# Substitutions in an antibody against a nucleotidyl transferase domain protein

The target is a polymerase nucleotidyl transferase domain-containing protein from unclassified Betaproteobacteria.

Target sequence: MRAQVLAQKPLLRAVAARHGVRSLALFGSAARGEARAASDLDFLVELEEGRSLVDLVGVKQDLEALFGRPVDAFTRASLRPEVRAAARADLVRII

The binder is an antibody Fv, starting from: VH: QVQLVQSGAEVKKPGASVKVSCKASGYTFTDYAISWVRQAPGQGLEWMGVILSSGLAFYAQKLQGRVTMTTDTSTSTAYMELRSLRSDDTAVYYCARSEWGGFDVWGQGTTVTVSS VL: DIQMTQSPSSLSASVGDRVTITCRASEDIDNGVSWYQQKPGKAPKLLIYAADNLHTGVPSRFSGSGSGTDFTLTISSLQPEDFATYYCQQIGVPLTFGQGTKLEIK

The predicted pose of the binder on its target:
Amino acid sequence: MRAQVLAQKPLLRAVAARHGVRSLALFGSAARGEARAASDLDFLVELEEGRSLVDLVGVKQDLEALFGRPVDAFTRASLRPEVRAAARADLVRII
Amino acid sequence: QVQLVQSGAEVKKPGASVKVSCKASGYTFTDYAISWVRQAPGQGLEWMGVILSSGLAFYAQKLQGRVTMTTDTSTSTAYMELRSLRSDDTAVYYCARSEWGGFDVWGQGTTVTVSS
Amino acid sequence: DIQMTQSPSSLSASVGDRVTITCRASEDIDNGVSWYQQKPGKAPKLLIYAADNLHTGVPSRFSGSGSGTDFTLTISSLQPEDFATYYCQQIGVPLTFGQGTKLEIK
């Protein structure tokens, strides 16, 4: 799953450019290599200044269409503290 | 039942354009990307590009500037338009649903013949 | 762009034979390979994804293996319906296919 996500980097850059994404990283079970076919993909998104939650929803929707599976898109502020700490340990930076 | 049904065969002159449709059924159209792949007579498969239901598209570099891919989410239909046709654009054109791991559902193909 | 080189371009085999088709990527693609079967006048059908995962409904005589740059598709006991052209594909954007391997009846 991790390698399959990284193989889409040119298209992920296009999604990021469309929605004003400064950085994009994979975390969770897919980043750890533990994801199975039904697993959700978890992305940590840093938006450019002046962007809003509308842009985050757009990122989620584009990534779901791109990968054909459920995607959760979070900002650092939207993660619970325990999730934020765990994500830091397994973060795979894409952009 | 997941299905992609394409528009019918086309015969065109060099310099014309063609627009092929690909209607999806049996799944939530907006959850998947659609790729377009073509195959010239007796040749292998050539990826042309991919379109997300949001309208974001990425095209093969060889075709950049001549191809446009669009979607209509209200009819669950993807479109591919190829402009400035040449004889070497003669091929069968397929749409395919992308799922990571491959193209799991394909349309039946649309034959486009470009001849003078 | 990543080139995919298939070998052989064609082969002849008999029903019951074990057949192996190989595909080499121009750079390391981990397990990012899919395999397709195509019969004349028909769209390709997905056989294998992520190098070694059998797609739903594909007979178990088909298997895939490999990682990195070298990948194989194996048919353990060839059946009459298996005579077709086979393609490998790397899944990164821009997507590329191998040139195909035509499997013919001997």
């Amino acid at each position: 799953m991790r390698a399959q996500v990284l193989a889409q980097k040119p298209l992920l850059r296009a999604v990021a450019a469309r929605h004003g994404v400064r950085s994009l990283a994979l975390f969770g079970s897919a980043a750890r290599g533990e994801a199975r076919a039904a697993s959700d993909l978890d992305f940590l998104v840093e938006l450019e200044e002046g962007r809003s939650l509308v842009d985050l929803v757009g990122v989620k929707q584009d990534l779901e269409a791109l990968f054909g599976r459920p995607v959760d898109a979070f900002t650092r502020a939207s993660l619970r503290p325990e999730v934020r700490a765990a994500a830091r340990a397994d973060l795979v930076r894409i952009i | 039942q997941v299905q992609l049904v394409q528009s019918g065969a086309e015969v065109k002159k060099p310099g014309a354009s063609v627009k092929v449709s690909c209607k999806a059924s049996g799944y939530t159209f907006t959850d998947y990307a659609i790729s377009w792949v073509r195959q010239a007579p007796g040749q292998g498969l050539e990826w042309m590009g991919v379109i997300l239901s949001s309208g974001l598209a990425f095209y093969a570099q060889k075709l950049q500037g001549r191809v446009t891919m669009t979607t209509d989410t209200s009819t669950s239909t993807a479109y591919m338009e190829l402009r400035s046709l040449r004889s070497d654009d003669t091929a069968v054109y397929y749409c395919a649903r992308s799922e990571w791991g491959g193209f799991d559902v394909w349309g039946q193909g649309t034959t486009v013949t470009v001849s003078s | 762009d990543i080139q995919m080189t298939q070998s052989p371009s064609s082969l002849s085999a008999s029903v019951g034979d074990r057949v192996t088709i190989t595909c080499r990527a121009s750079e390391d693609i981990d397990n990012g390979v899919s395999w397709y079967q195509q019969k004349p006048g028909k769209a390709p059908k997905l056989l294998i994804y992520a190098a070694d995962n059998l797609h739903t409904g594909v007979p178990s005589r088909f298997s895939g293996s490999g990682s990195g740059t070298d990948f194989t598709l194996t048919i353990s006991s060839l059946q009459p319906e298996d005579f077709a052209t086979y393609y490998c594909q790397q899944i990164g954007v821009p997507l590329t296919f191998g040139q195909g391997t035509k499997l013919e009846i001997k």

The site is mainly helical, spanning Ala3 to Arg18 and Asp62 to Phe67, with nearby loop residues such as Gly68. H: and L: mark the binder's heavy and light chains, each numbered sequentially; unprefixed residues are the target's. All structures and binding effects here are computed estimates that experiments would need to confirm.

## H:F58E

Problem: Does H:F58E weaken or strengthen the predicted association?

Solution: It weakens it. In CDR-H2, H:Phe58 packs against Pro10 and Leu11, whereas the mutant has no reliable pose. A carboxylate probably suits this nonpolar patch poorly.

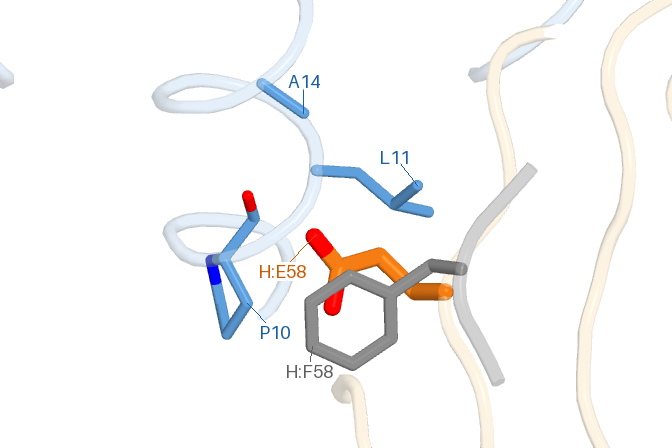
H:F58E near Pro10, Leu11 and Ala14, with the old side chain gray, the new orange and target residues blue. Each close-up shows one of several predicted models, with close polar atoms joined by dashes; the description keeps to bonds found in a majority of the models.

## H:D31Q, H:L52R, H:F58Y and H:G101S

Problem: Do these four substitutions reduce the binder's predicted hold?

Solution: Yes, greatly, and no dependable pose remains. Beforehand, H:Leu52 rests against Asp62, Ala65 and Leu66, and H:Phe58 against Pro10 and Leu11; H:Asp31 only grazes the target and H:Gly101 makes no steady contact. Arginine may crowd the space at H:52, but no substitution can be blamed individually.

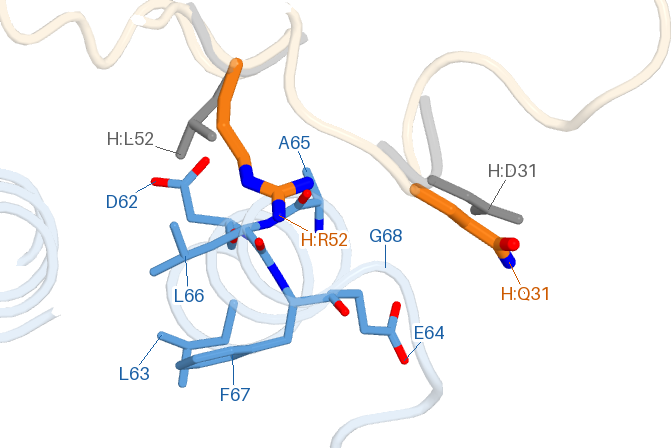
H:L52R and H:D31Q, overlaid on the earlier pose, beside Asp62 through Gly68.

## H:D31F

Problem: Would ordering H:D31F give me a better predicted binder?

Solution: No, a roughly equivalent one, so it is not kept. Like aspartate, phenylalanine at this CDR-H1 position merely brushes Glu64, Ala65 and Gly68. Neighboring H:Tyr32 loses its packing on Gly68.

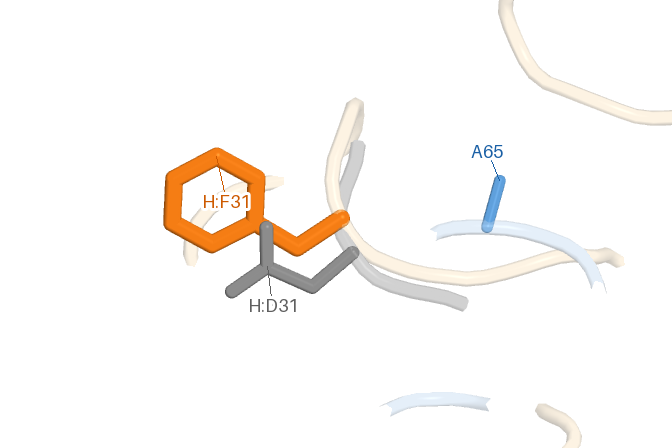
H:D31F beside Ala65.

## L:V93G

Problem: Does L:V93G weaken or strengthen the modelled association?

Solution: It weakens it. In CDR-L3, L:Val93 covers Pro10 and Leu11 and forms a backbone hydrogen bond with Ala7. With glycine the pose becomes uncertain, plausibly because the nonpolar side chain is gone and the loop is more flexible.

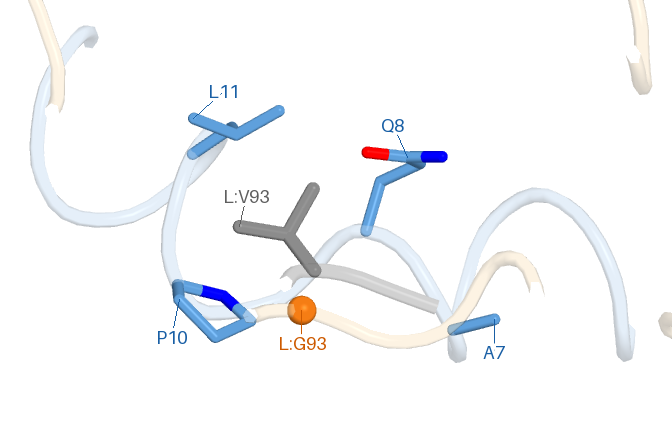
L:V93G near Ala7, Gln8, Pro10 and Leu11.

## H:S54D, H:L56T, H:G101Q and L:N31L

Problem: Is the predicted hold reduced by these substitutions together?

Solution: Yes, sharply, with no trustworthy pose. In the running best, H:Ser54 hydrogen-bonds to Arg18 and Asp62, and H:Leu56 packs against Ala14, Val15 and Arg18; H:Gly101 and L:Asn31 lack steady contacts. Repulsion from Asp62 and lost nonpolar surface are possible causes that this mutant cannot separate.

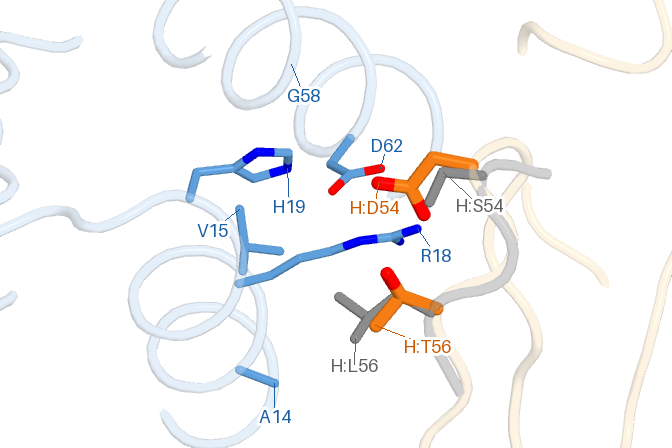
H:L56T and H:S54D, overlaid on the earlier pose, near Ala14, Val15, Arg18 and Asp62.

## H:L56R

Problem: Would H:L56R be expected to give me a better binder?

Solution: No, a far worse one, which the model cannot place confidently. Leucine suits Ala14, Val15 and the hydrocarbon stem of Arg18. Arginine likely disrupts that packing and brings like charges together.

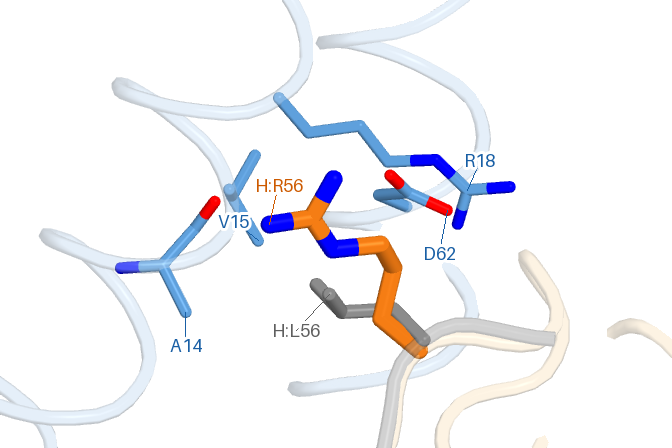
H:L56R, overlaid on the earlier pose, near Ala14, Val15, Arg18 and Asp62.

## L:L95P

Problem: Does L:L95P weaken or strengthen the predicted association?

Solution: It strengthens it, and this becomes the running best. Neither residue steadily touches the target, but L:Val93 gains packing on Gln8 while H:Leu52 loses Leu66. Proline may act indirectly by stiffening CDR-L3.

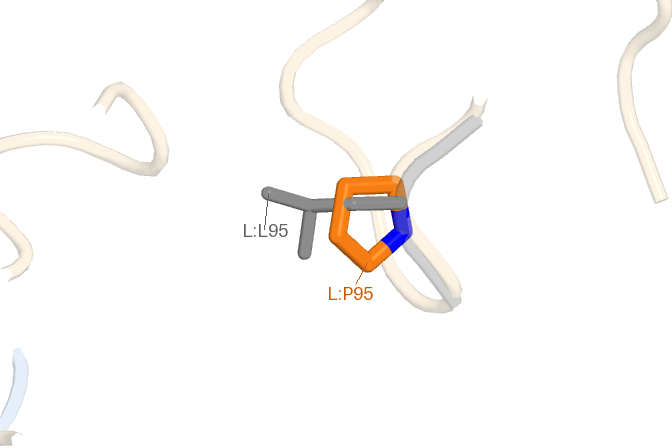
L:L95P, with no target residue close enough to draw.

## H:S54E

Problem: Does H:S54E loosen the binder's computed hold?

Solution: Yes, the hold is reduced. The backbone hydrogen bond to Arg18 survives, but serine's side-chain bonds to Arg18 and Asp62 vanish, although H:Leu52 regains Leu66. A small hydroxyl can bridge these opposite charges, whereas glutamate is longer and probably repelled by Asp62.

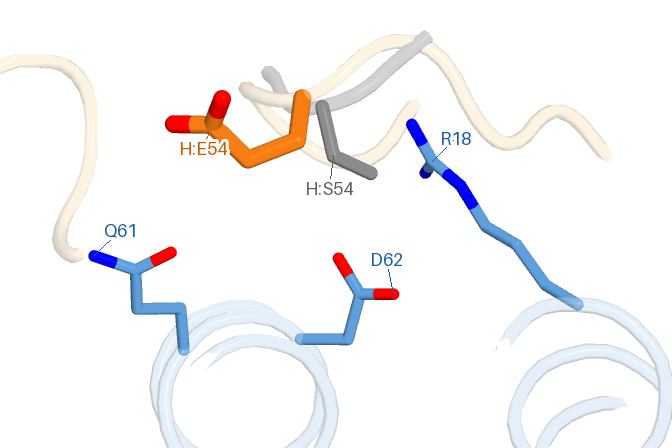
H:S54E near Arg18, Gln61 and Asp62.

## H:D31S

Problem: Would ordering H:D31S improve on my current binder, by prediction?

Solution: Yes, it is predicted to be better and is carried forward. Serine skims Glu64, Ala65 and Gly68 just as aspartate does, so the contacts do not explain the gain. Nor does removing the charge alone, since phenylalanine brings no benefit here.

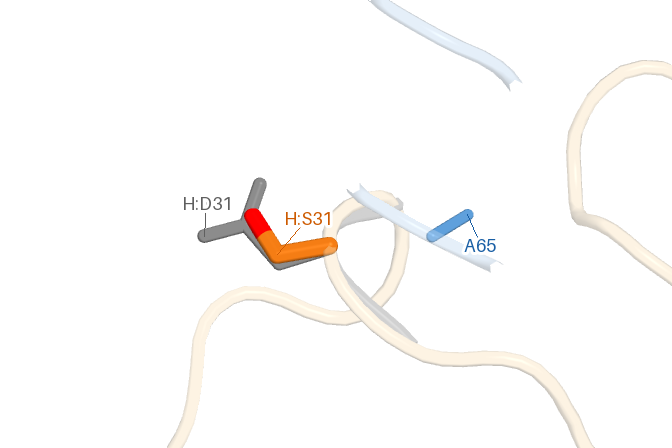
H:D31S beside Ala65.

## H:W100L

Problem: Does H:W100L weaken or strengthen the modelled association?

Solution: It strengthens it and joins the running best. In CDR-H3, H:Trp100 contacts Met1, Gln4, Leu41, Phe67 and Arg69; leucine keeps all but Leu41. L:Asn31 gains a hydrogen bond to Gln4, while L:Val93 loses its backbone bond with Ala7. The smaller hydrophobic side chain may let Gln4 settle against the light chain.

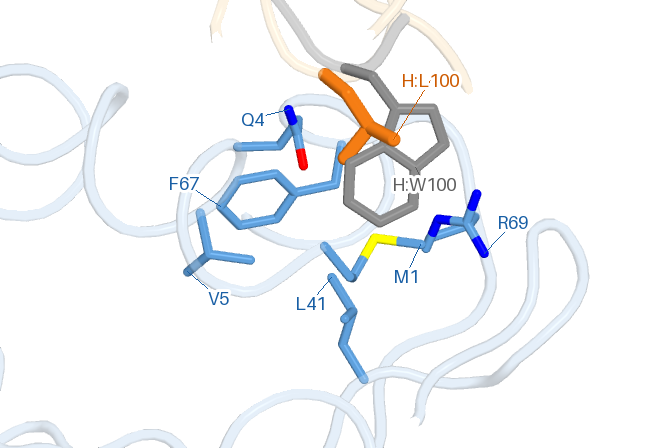
H:W100L among Met1, Gln4, Leu41, Phe67 and Arg69.

## H:A33E, H:L52G, L:D30N and L:V93Y

Problem: Does this combination reduce the predicted hold?

Solution: Yes, severely, leaving no credible pose. All four original residues touch the target: H:Ala33 bonds backbone to backbone with Ala65, H:Leu52 packs on Asp62 and Ala65, L:Asp30 on Ala3, and L:Val93 on Gln8, Pro10 and Leu11. A cavity at H:52 or crowding at L:93 could contribute, but neither is isolated.

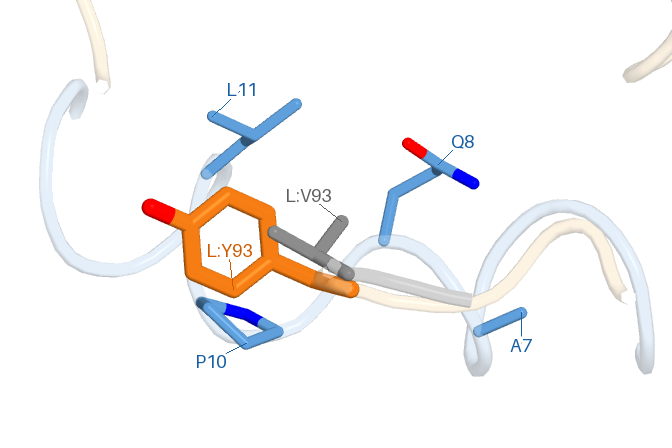
L:V93Y, overlaid on the earlier pose, near Ala7, Gln8, Pro10 and Leu11.

## H:L52Y

Problem: Should I expect a better binder from ordering H:L52Y?

Solution: No, the prediction is far worse. Tyrosine keeps Ala65 and reaches Leu66 but gives up Asp62. That exchange hardly accounts for so large a drop; the ring may fit poorly against the helix.

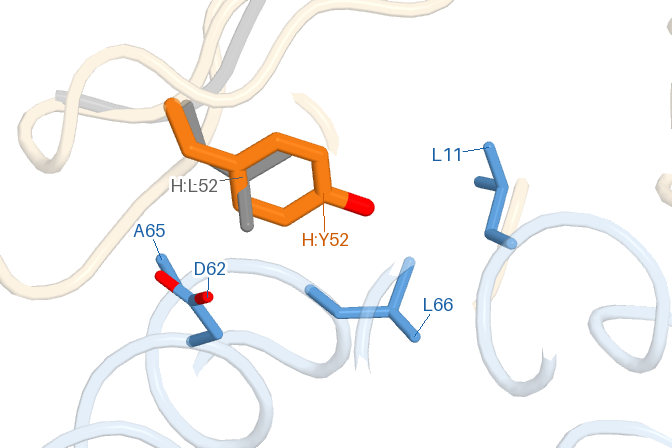
H:L52Y near Leu11, Asp62, Ala65 and Leu66.

## H:S98K, H:E99Y, L:I91V and L:G92A

Problem: Do these substitutions weaken or strengthen the predicted association?

Solution: They strengthen it, and all four are kept. Where H:Ser98 has no steady contact, lysine hydrogen-bonds to Gln8 and the Leu66 backbone. H:Tyr99 packs on Gly68, which glutamate only skims. L:Val91 retains the backbone bond to Gln8 but sheds isoleucine's packing on Gln4 and Ala7, and L:92 stays peripheral.

Elsewhere, L:Asn31 gains a backbone bond to Gln4 and L:Val93 recovers its bond with Ala7, while H:Ser54 loses its side-chain bond to Arg18 and H:Leu100 leaves Gln4. Lysine's reach may help, but the credit belongs to the group.

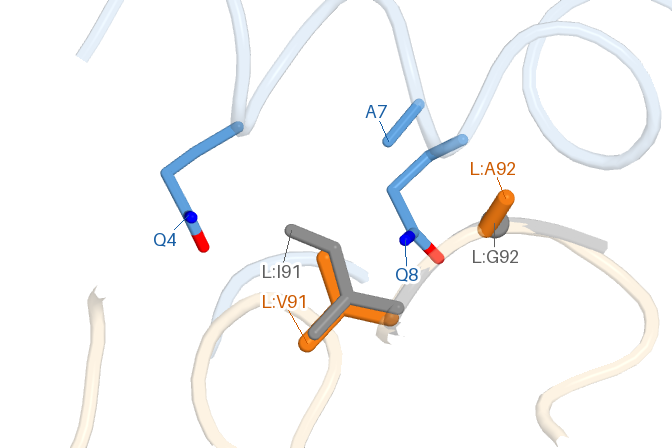
L:I91V and L:G92A near Gln4, Ala7 and Gln8.

## L:V93W

Problem: Does L:V93W reduce the binder's modelled hold?

Solution: Yes, greatly. Tryptophan retains the Ala7 bond and packing on Pro10 and Leu11, but loses Gln8. H:Phe58 shifts from Pro10 to Ala14, H:Lys98 loses Leu66 and H:Tyr99 loses Gly68, though H:Leu100 regains Gln4. The bulky ring seems to push the interface out of register.

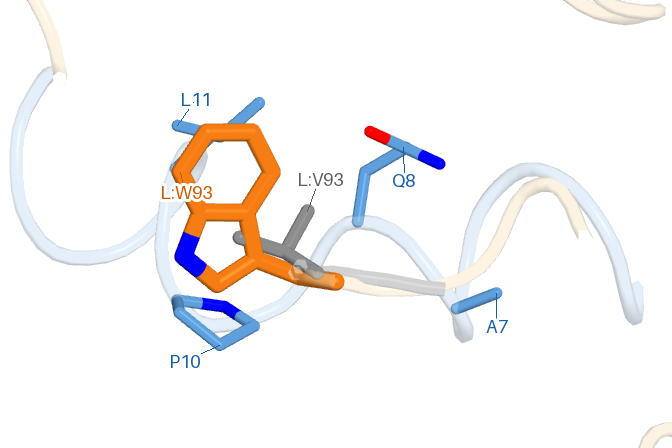
L:V93W near Ala7, Gln8, Pro10 and Leu11.

## L:A92Y

Problem: Would ordering L:A92Y give me a better predicted binder?

Solution: No, a comparable one, so alanine stays. Tyrosine turns a glancing contact with Ala7 into packing, but the backbone bond between L:Val93 and Ala7 disappears, perhaps cancelling the benefit.

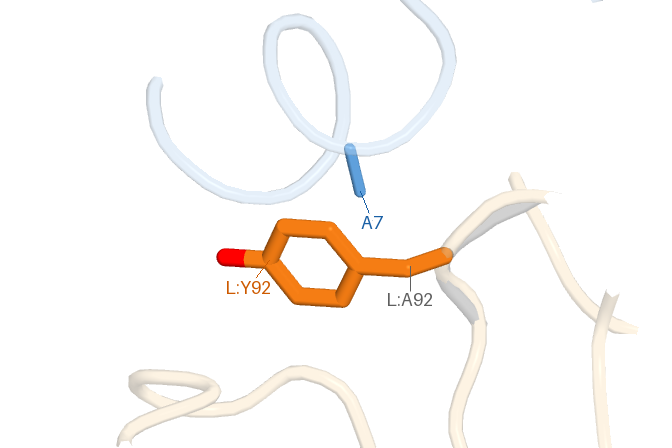
L:A92Y beside Ala7.

## L:A92T

Problem: Does L:A92T weaken or strengthen the computed association?

Solution: It does neither appreciably, and the running best stands. Threonine, like alanine, only grazes Ala7, suggesting a tolerant edge position.

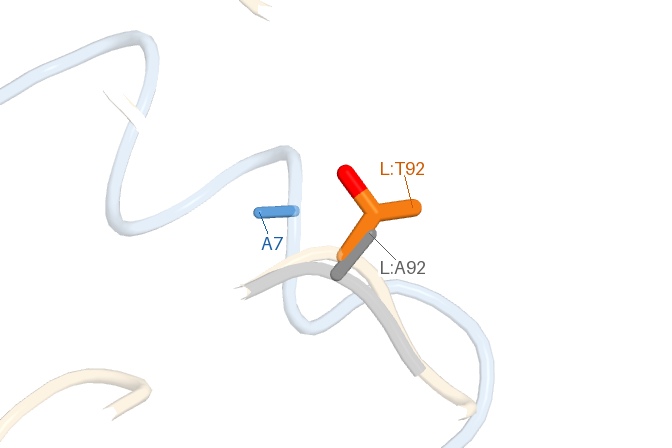
L:A92T beside Ala7.

## What this target wants

The best design carries H:D31S, H:S98K, H:E99Y, H:W100L, L:I91V, L:G92A and L:L95P. It has a confidently modelled interface and is predicted to bind far better than the start.

Final sequence: VH: QVQLVQSGAEVKKPGASVKVSCKASGYTFTSYAISWVRQAPGQGLEWMGVILSSGLAFYAQKLQGRVTMTTDTSTSTAYMELRSLRSDDTAVYYCARKYLGGFDVWGQGTTVTVSS VL: DIQMTQSPSSLSASVGDRVTITCRASEDIDNGVSWYQQKPGKAPKLLIYAADNLHTGVPSRFSGSGSGTDFTLTISSLQPEDFATYYCQQVAVPPTFGQGTKLEIK

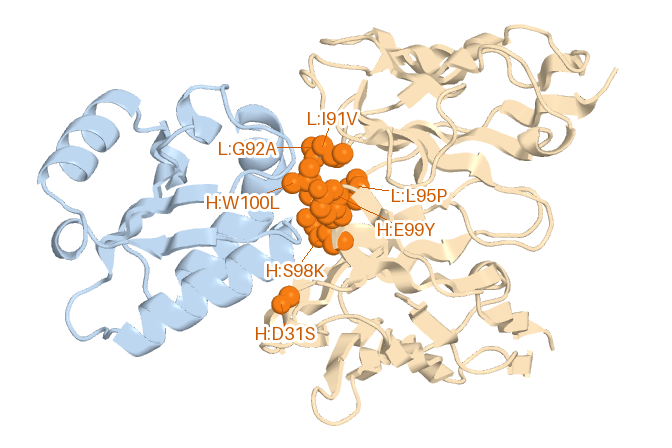
The final complex, with the target pale blue, the binder pale orange and changed side chains as orange spheres.

The predictions favor nonpolar side chains of the right size against the helices: H:Phe58 and L:Val93 over Pro10 and Leu11, H:Leu56 against Ala14, Val15 and Arg18, and H:Leu52 against Asp62, Ala65 and Leu66. They favor a small hydroxyl at H:54 beside Asp62, and leucine over tryptophan at H:100 near Met1 and Phe67.

H:Lys98 and H:Tyr99 add contacts around Gln8, Leu66 and Gly68, though they are supported only as part of a group. Away from the main contacts, L:Pro95 and H:Ser31 are preferred, while L:92 tolerates some variety. The predictions disfavor glutamate at H:54 or H:58, arginine at H:56, tyrosine at H:52, and both glycine and tryptophan at L:93.